# Side-chain replacements in a minibinder against a MepB family protein

The surface covered by the binder is a patch of β-strands bordered by loops and a stretch of helix, with aromatic and aliphatic side chains lying among several lysines and arginines. It belongs to a MepB family protein from Erwiniaceae, and the sequence used may represent a single domain. All structures and binding effects described here are computed, and none has been tested by experiment.

Target sequence: MSDTVTHPLTWQTDPALGLLPVQLCECIENLLLPAGLVVTHAPQREAESADYGACRLSVNHQTVVFRVARTTPTKVGQFVTLWQRPVAGDEIAPLDSEQGIAAVMVAVFDEENRGIFQFDGDILVKQGVFSRQGVGGKRALRVYAPWVTPLSRQALKTQQWQSRYFYPLHSEYPAGGDVWQGLNRENRGS

Starting binder, 66 residues: MNRYQREQLRAELSAIREDPGRYSPLEIIEVLEETDTPEARSLISKLSRGELDKEEIKKEIEEILQ

In the starting model, the binder's second helix lies across target Phe79 and reaches Lys138, Arg139 and Arg142. Its first helix meets target Lys75, and its third runs beside target Glu91 and Ile92. Each step modifies the baseline, meaning the best design so far, and is compared with it.

## The third helix

The first step puts arginine in place of binder Ser45, and engagement with the target likely fades. Serine hydrogen-bonds to target Glu91. Arginine could in principle pair with that glutamate, but the variant has no reliable modeled placement, so the site may suit a short side chain better. Ser45 stays.

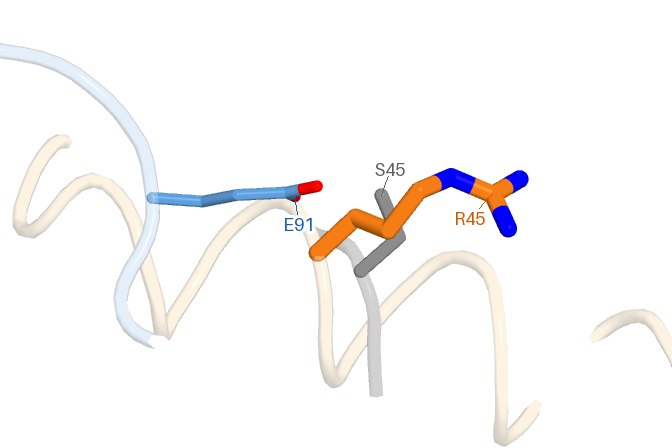
Arginine in place of binder Ser45 near target Glu91, with the old side chain gray, the new one orange and the target's residues blue. The close-ups each come from a single predicted structure, whose polar contacts are dashed; a bond that most other predictions lack is treated as absent in the text.

With valine in place of binder Ile44, the design is predicted to perform better than the baseline. Both side chains only graze target Arg139, so the local contacts do not explain the gain. Elsewhere, binder Gln5 comes to rest against target Gln154, possibly through a small shift in how the helices sit. Val44 is carried forward.

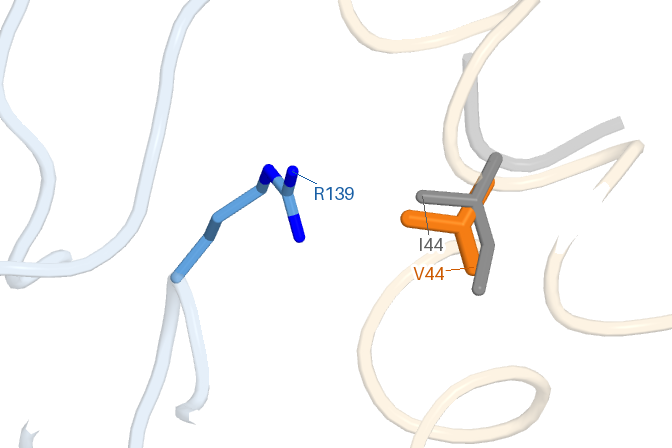
Valine in place of binder Ile44, beside target Arg139.

## The second helix

Relative to the baseline, leucine in place of binder Ile29 makes the predicted interaction far weaker. Isoleucine lies against target Arg139, whereas the leucine variant cannot be positioned with confidence. The two residues match in size and differ in branching, which suggests that exact shape matters here. Ile29 is retained.

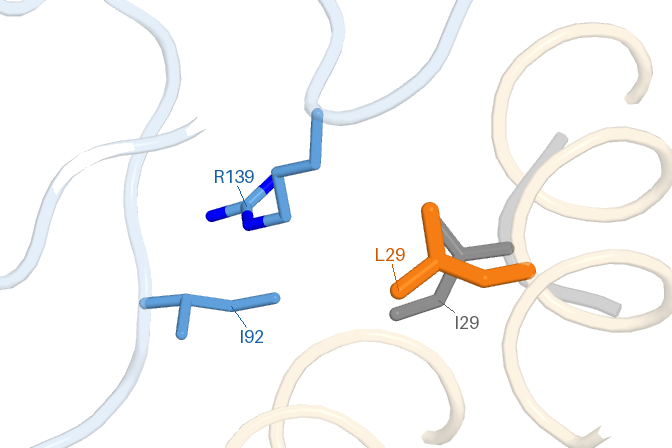
Leucine in place of binder Ile29, with target Ile92 and Arg139.

With glycine in place of binder Glu33, engagement likely falls sharply. The glutamate leans on target Lys138 and holds Arg139 through both a salt bridge and a hydrogen bond to its backbone. The variant yields no dependable complex, plausibly because glycine has no side chain for these contacts and may also loosen the helix. The baseline is unchanged.

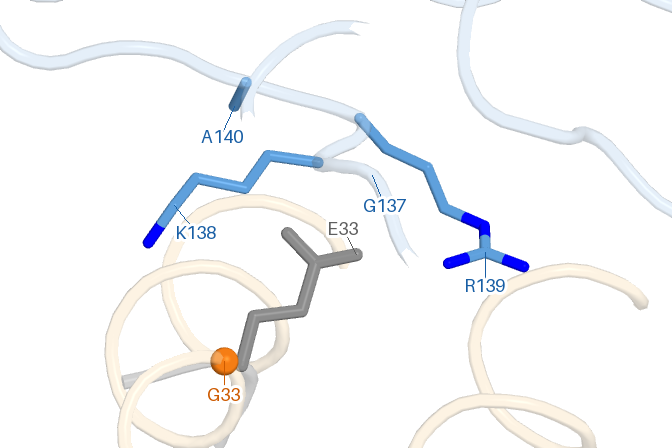
Glycine in place of binder Glu33, overlaid on the earlier design's pose, with target Lys138 and Arg139.

A variant with tyrosine in place of binder Glu34 is expected to perform worse than the baseline. In this baseline, the glutamate only brushes target Lys75 and Lys138. Tyrosine reaches target Gln154, and binder Glu30 gains contact with target Ala140, but binder Gln5, Leu26 and Ser48 lose their packing against target Gln154, Arg139 and Ile92, respectively. The ring appears to win its contact at the expense of the wider fit, and it removes a negative charge near two lysines. Glu34 stays.

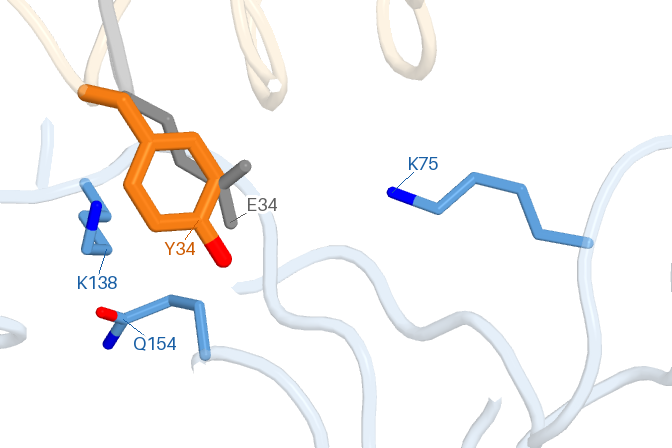
Tyrosine in place of binder Glu34, with target Lys75, Lys138 and Gln154.

Glutamine in place of binder Leu26 makes the computed interaction much weaker than the baseline's. Leucine nestles among target Phe79, Thr81, Trp83, Ile92 and Arg139, and with glutamine the binder's position becomes uncertain. Burying a polar amide in this largely nonpolar site probably costs hydrogen bonds to water that the target cannot replace. Leu26 is kept.

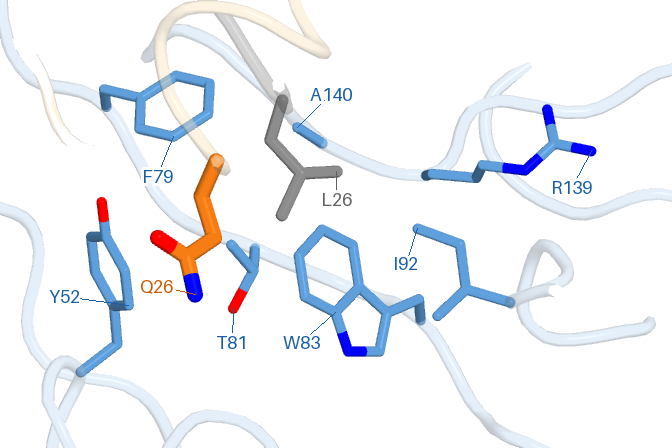
Glutamine in place of binder Leu26, among target residues including Phe79, Thr81, Trp83, Ile92 and Arg139.

With arginine in place of binder Glu33, engagement likely drops steeply. No trustworthy bound arrangement emerges. Arginine cannot reproduce the glutamate's salt bridge to target Arg139, and it brings positive charge toward both that residue and Lys138. Together with the glycine result, this points to a need for the acidic side chain, which remains in the baseline.

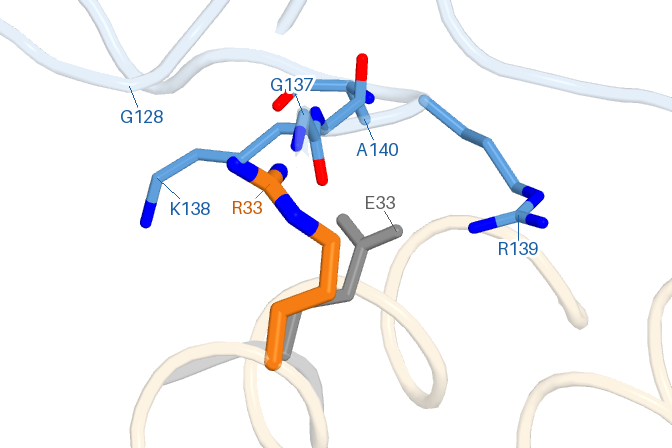
Arginine in place of binder Glu33, overlaid on the earlier design's pose, with target Gly137, Lys138, Arg139 and Ala140.

## The first helix

With tyrosine in place of binder Gln5, the design is predicted to outperform the baseline. Glutamine both touches and hydrogen-bonds to target Gln154, and tyrosine keeps the packing without the bond. Binder Glu12 also settles against target Lys75. A broad ring may fit this edge of the site better than a flexible amide does. Tyr5 joins Val44 in the baseline.

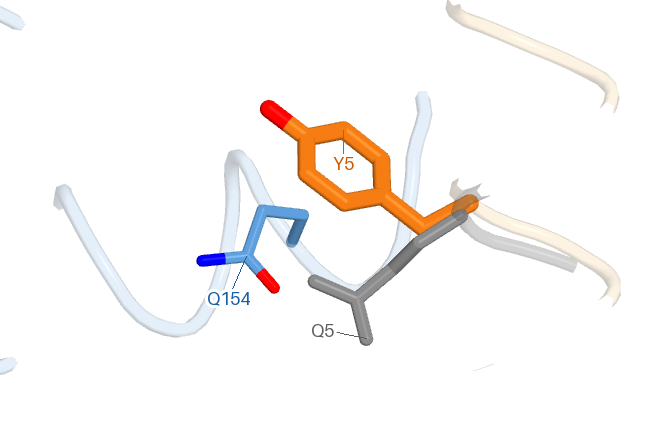
Tyrosine in place of binder Gln5, beside target Gln154.

Relative to this baseline, tyrosine in place of binder Glu12 makes the modeled interaction far weaker. Either residue lies against target Lys75, but only glutamate forms a salt bridge with it. The charge pair therefore seems to be the main contribution of this position, and Glu12 is retained.

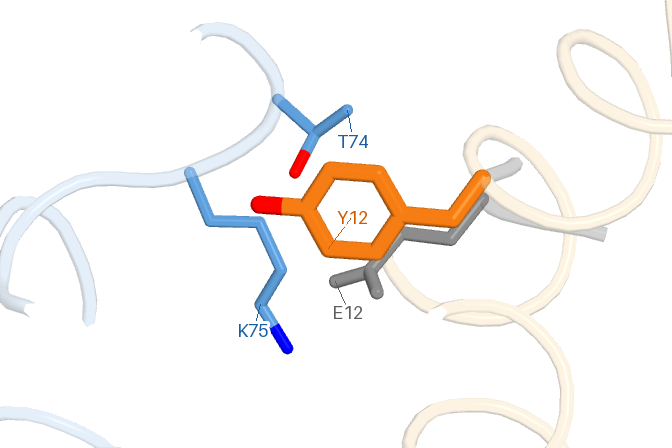
Tyrosine in place of binder Glu12, with target Thr74 and Lys75.

## The flanks of the interface

With lysine in place of binder Arg49, engagement likely remains steady. Each rests against target Glu91 and forms a salt bridge with it, suggesting that either long, positive side chain serves. The baseline keeps Arg49.

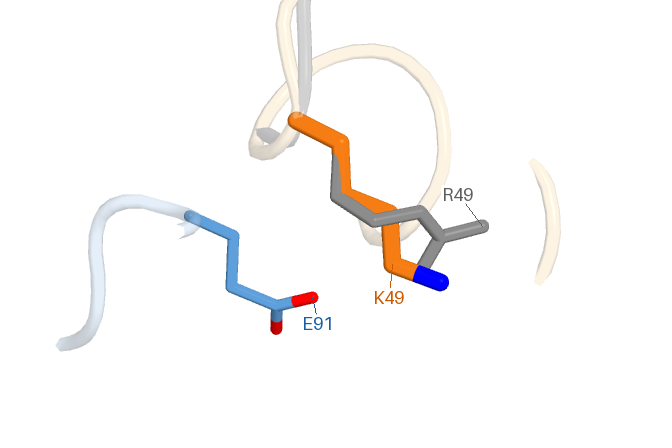
Lysine in place of binder Arg49, beside target Glu91.

The next step combines leucine in place of binder Gln8 with threonine in place of binder Ser48, and the variant is predicted to perform far worse than the baseline. Gln8 makes only glancing contact with target Ser152. Ser48 sits against target Ile92, shares a backbone-to-backbone hydrogen bond with it, and also hydrogen-bonds to target Arg139. The variant cannot be placed reliably. Threonine's extra methyl group may crowd this close approach, although the two replacements are not tested separately. Neither is adopted.

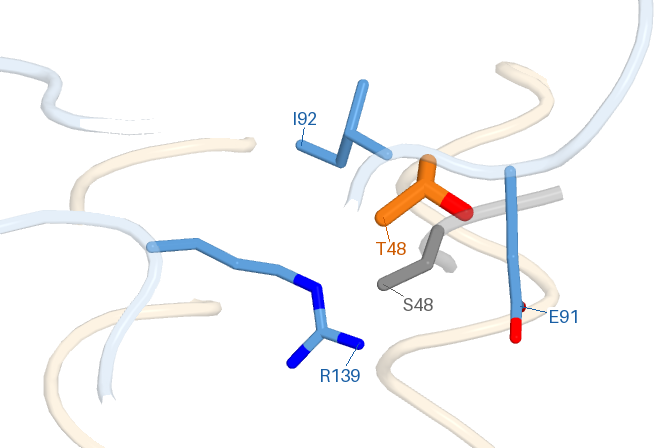
Threonine in place of binder Ser48, with target Glu91, Ile92 and Arg139.

Together, glutamate in place of binder Tyr4 and alanine in place of binder Ser42 make the predicted interaction stronger than the baseline's. Tyr4 has no consistent partner on the target, whereas Glu4 forms a salt bridge with target Arg153. Position 42 makes no lasting target contact in either form, though alanine generally favors a helix. Either replacement could contribute, and both are carried forward.

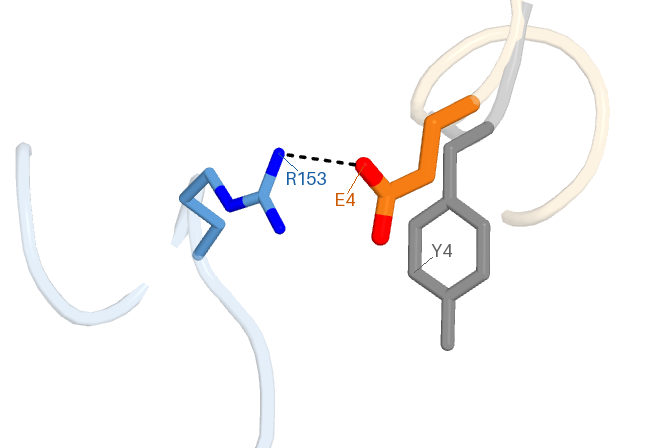
Glutamate in place of binder Tyr4, beside target Arg153.

With histidine in place of binder Arg22 and phenylalanine in place of binder Ser48, engagement likely diminishes greatly. Arg22, in a loop, only skims target Thr74, while Ser48 fits against target Glu91 and Ile92 and hydrogen-bonds to Ile92 and Arg139. The variant's bound position is unresolved. A bulky ring could force the backbones apart, but an effect of the histidine cannot be excluded. Both replacements are dropped.

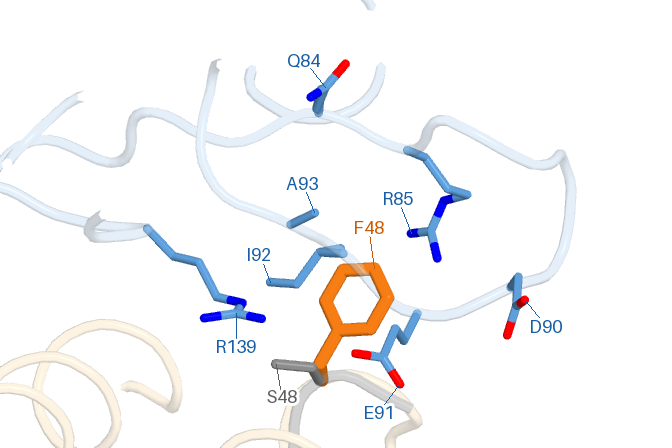
Phenylalanine in place of binder Ser48, overlaid on the earlier design's pose, with target residues including Glu91, Ile92 and Arg139.

## The binder's amino terminus and the edge near target Lys138

A variant with proline in place of binder Met1 is expected to perform on par with the baseline. Neither residue holds a steady contact with the target, consistent with a chain end outside the interface. Met1 stays.

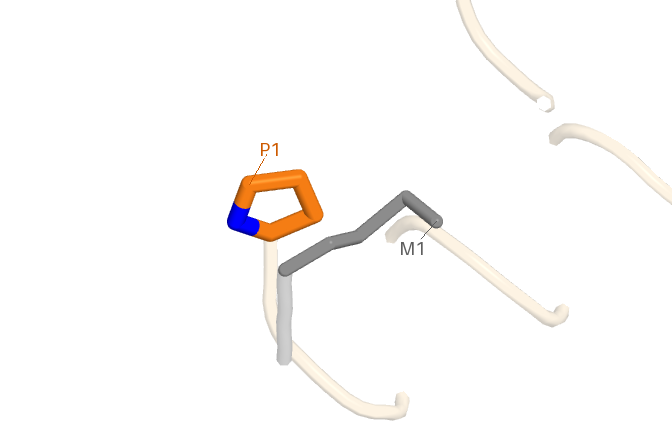
Proline in place of binder Met1, with no target residue close enough to be drawn.

Relative to the baseline, aspartate in place of binder Glu34 makes the computed interaction neither stronger nor weaker. In the current model, Glu34 forms a salt bridge with target Lys138, and the shorter aspartate preserves it. Alongside the tyrosine result, this suggests that charge matters more here than length. Glu34 is retained.

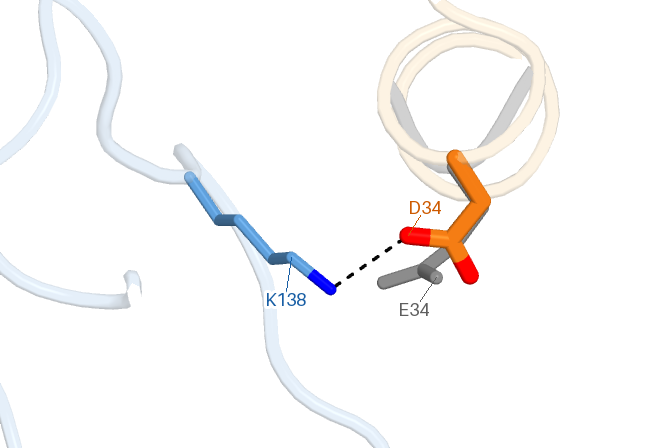
Aspartate in place of binder Glu34, beside target Lys138.

## The whole interface

The best design carries Glu4, Tyr5, Ala42 and Val44. It is predicted to engage the target far better than the starting binder, and its interface is modeled with confidence.

Final binder: MNREYREQLRAELSAIREDPGRYSPLEIIEVLEETDTPEARALVSKLSRGELDKEEIKKEIEEILQ

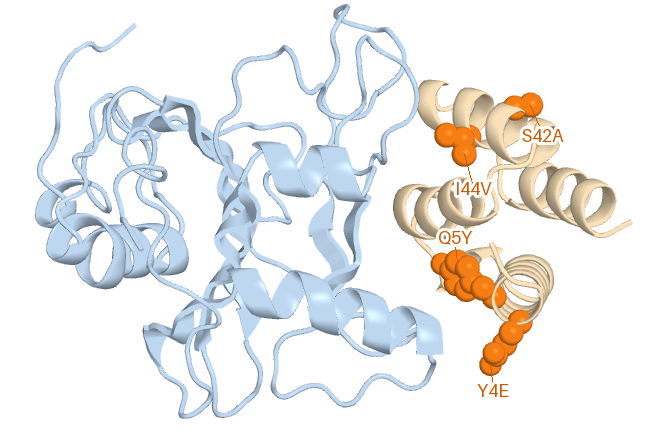
The final complex, with the target pale blue, the binder pale orange and the side chains that differ from the start shown as orange spheres.

The predictions favor a closely fitted nonpolar center, with binder Leu26 in the site around target Phe79, Trp83 and Ile92, and β-branched binder Ile29 and Val44 against target Arg139. Around it, they favor acids facing the target's basic residues: binder Glu33 with Arg139, Glu12 with Lys75, and either acid at position 34 with Lys138. Binder Glu30 pairs with target Lys75 and Arg142, and binder Glu4 with target Arg153, although the former is never varied and the latter never isolated. Binder position 5 benefits from tyrosine against target Gln154. Along target Glu91 and Ile92, the models favor a small serine at binder position 45 and probably at 48, with arginine or lysine at 49.

The predictions argue against a polar amide at binder position 26, altered branching at 29, loss of negative charge at 12, 33 or 34, and arginine at 45. Added bulk at 48 also appears unfavorable, though that evidence comes only from paired replacements.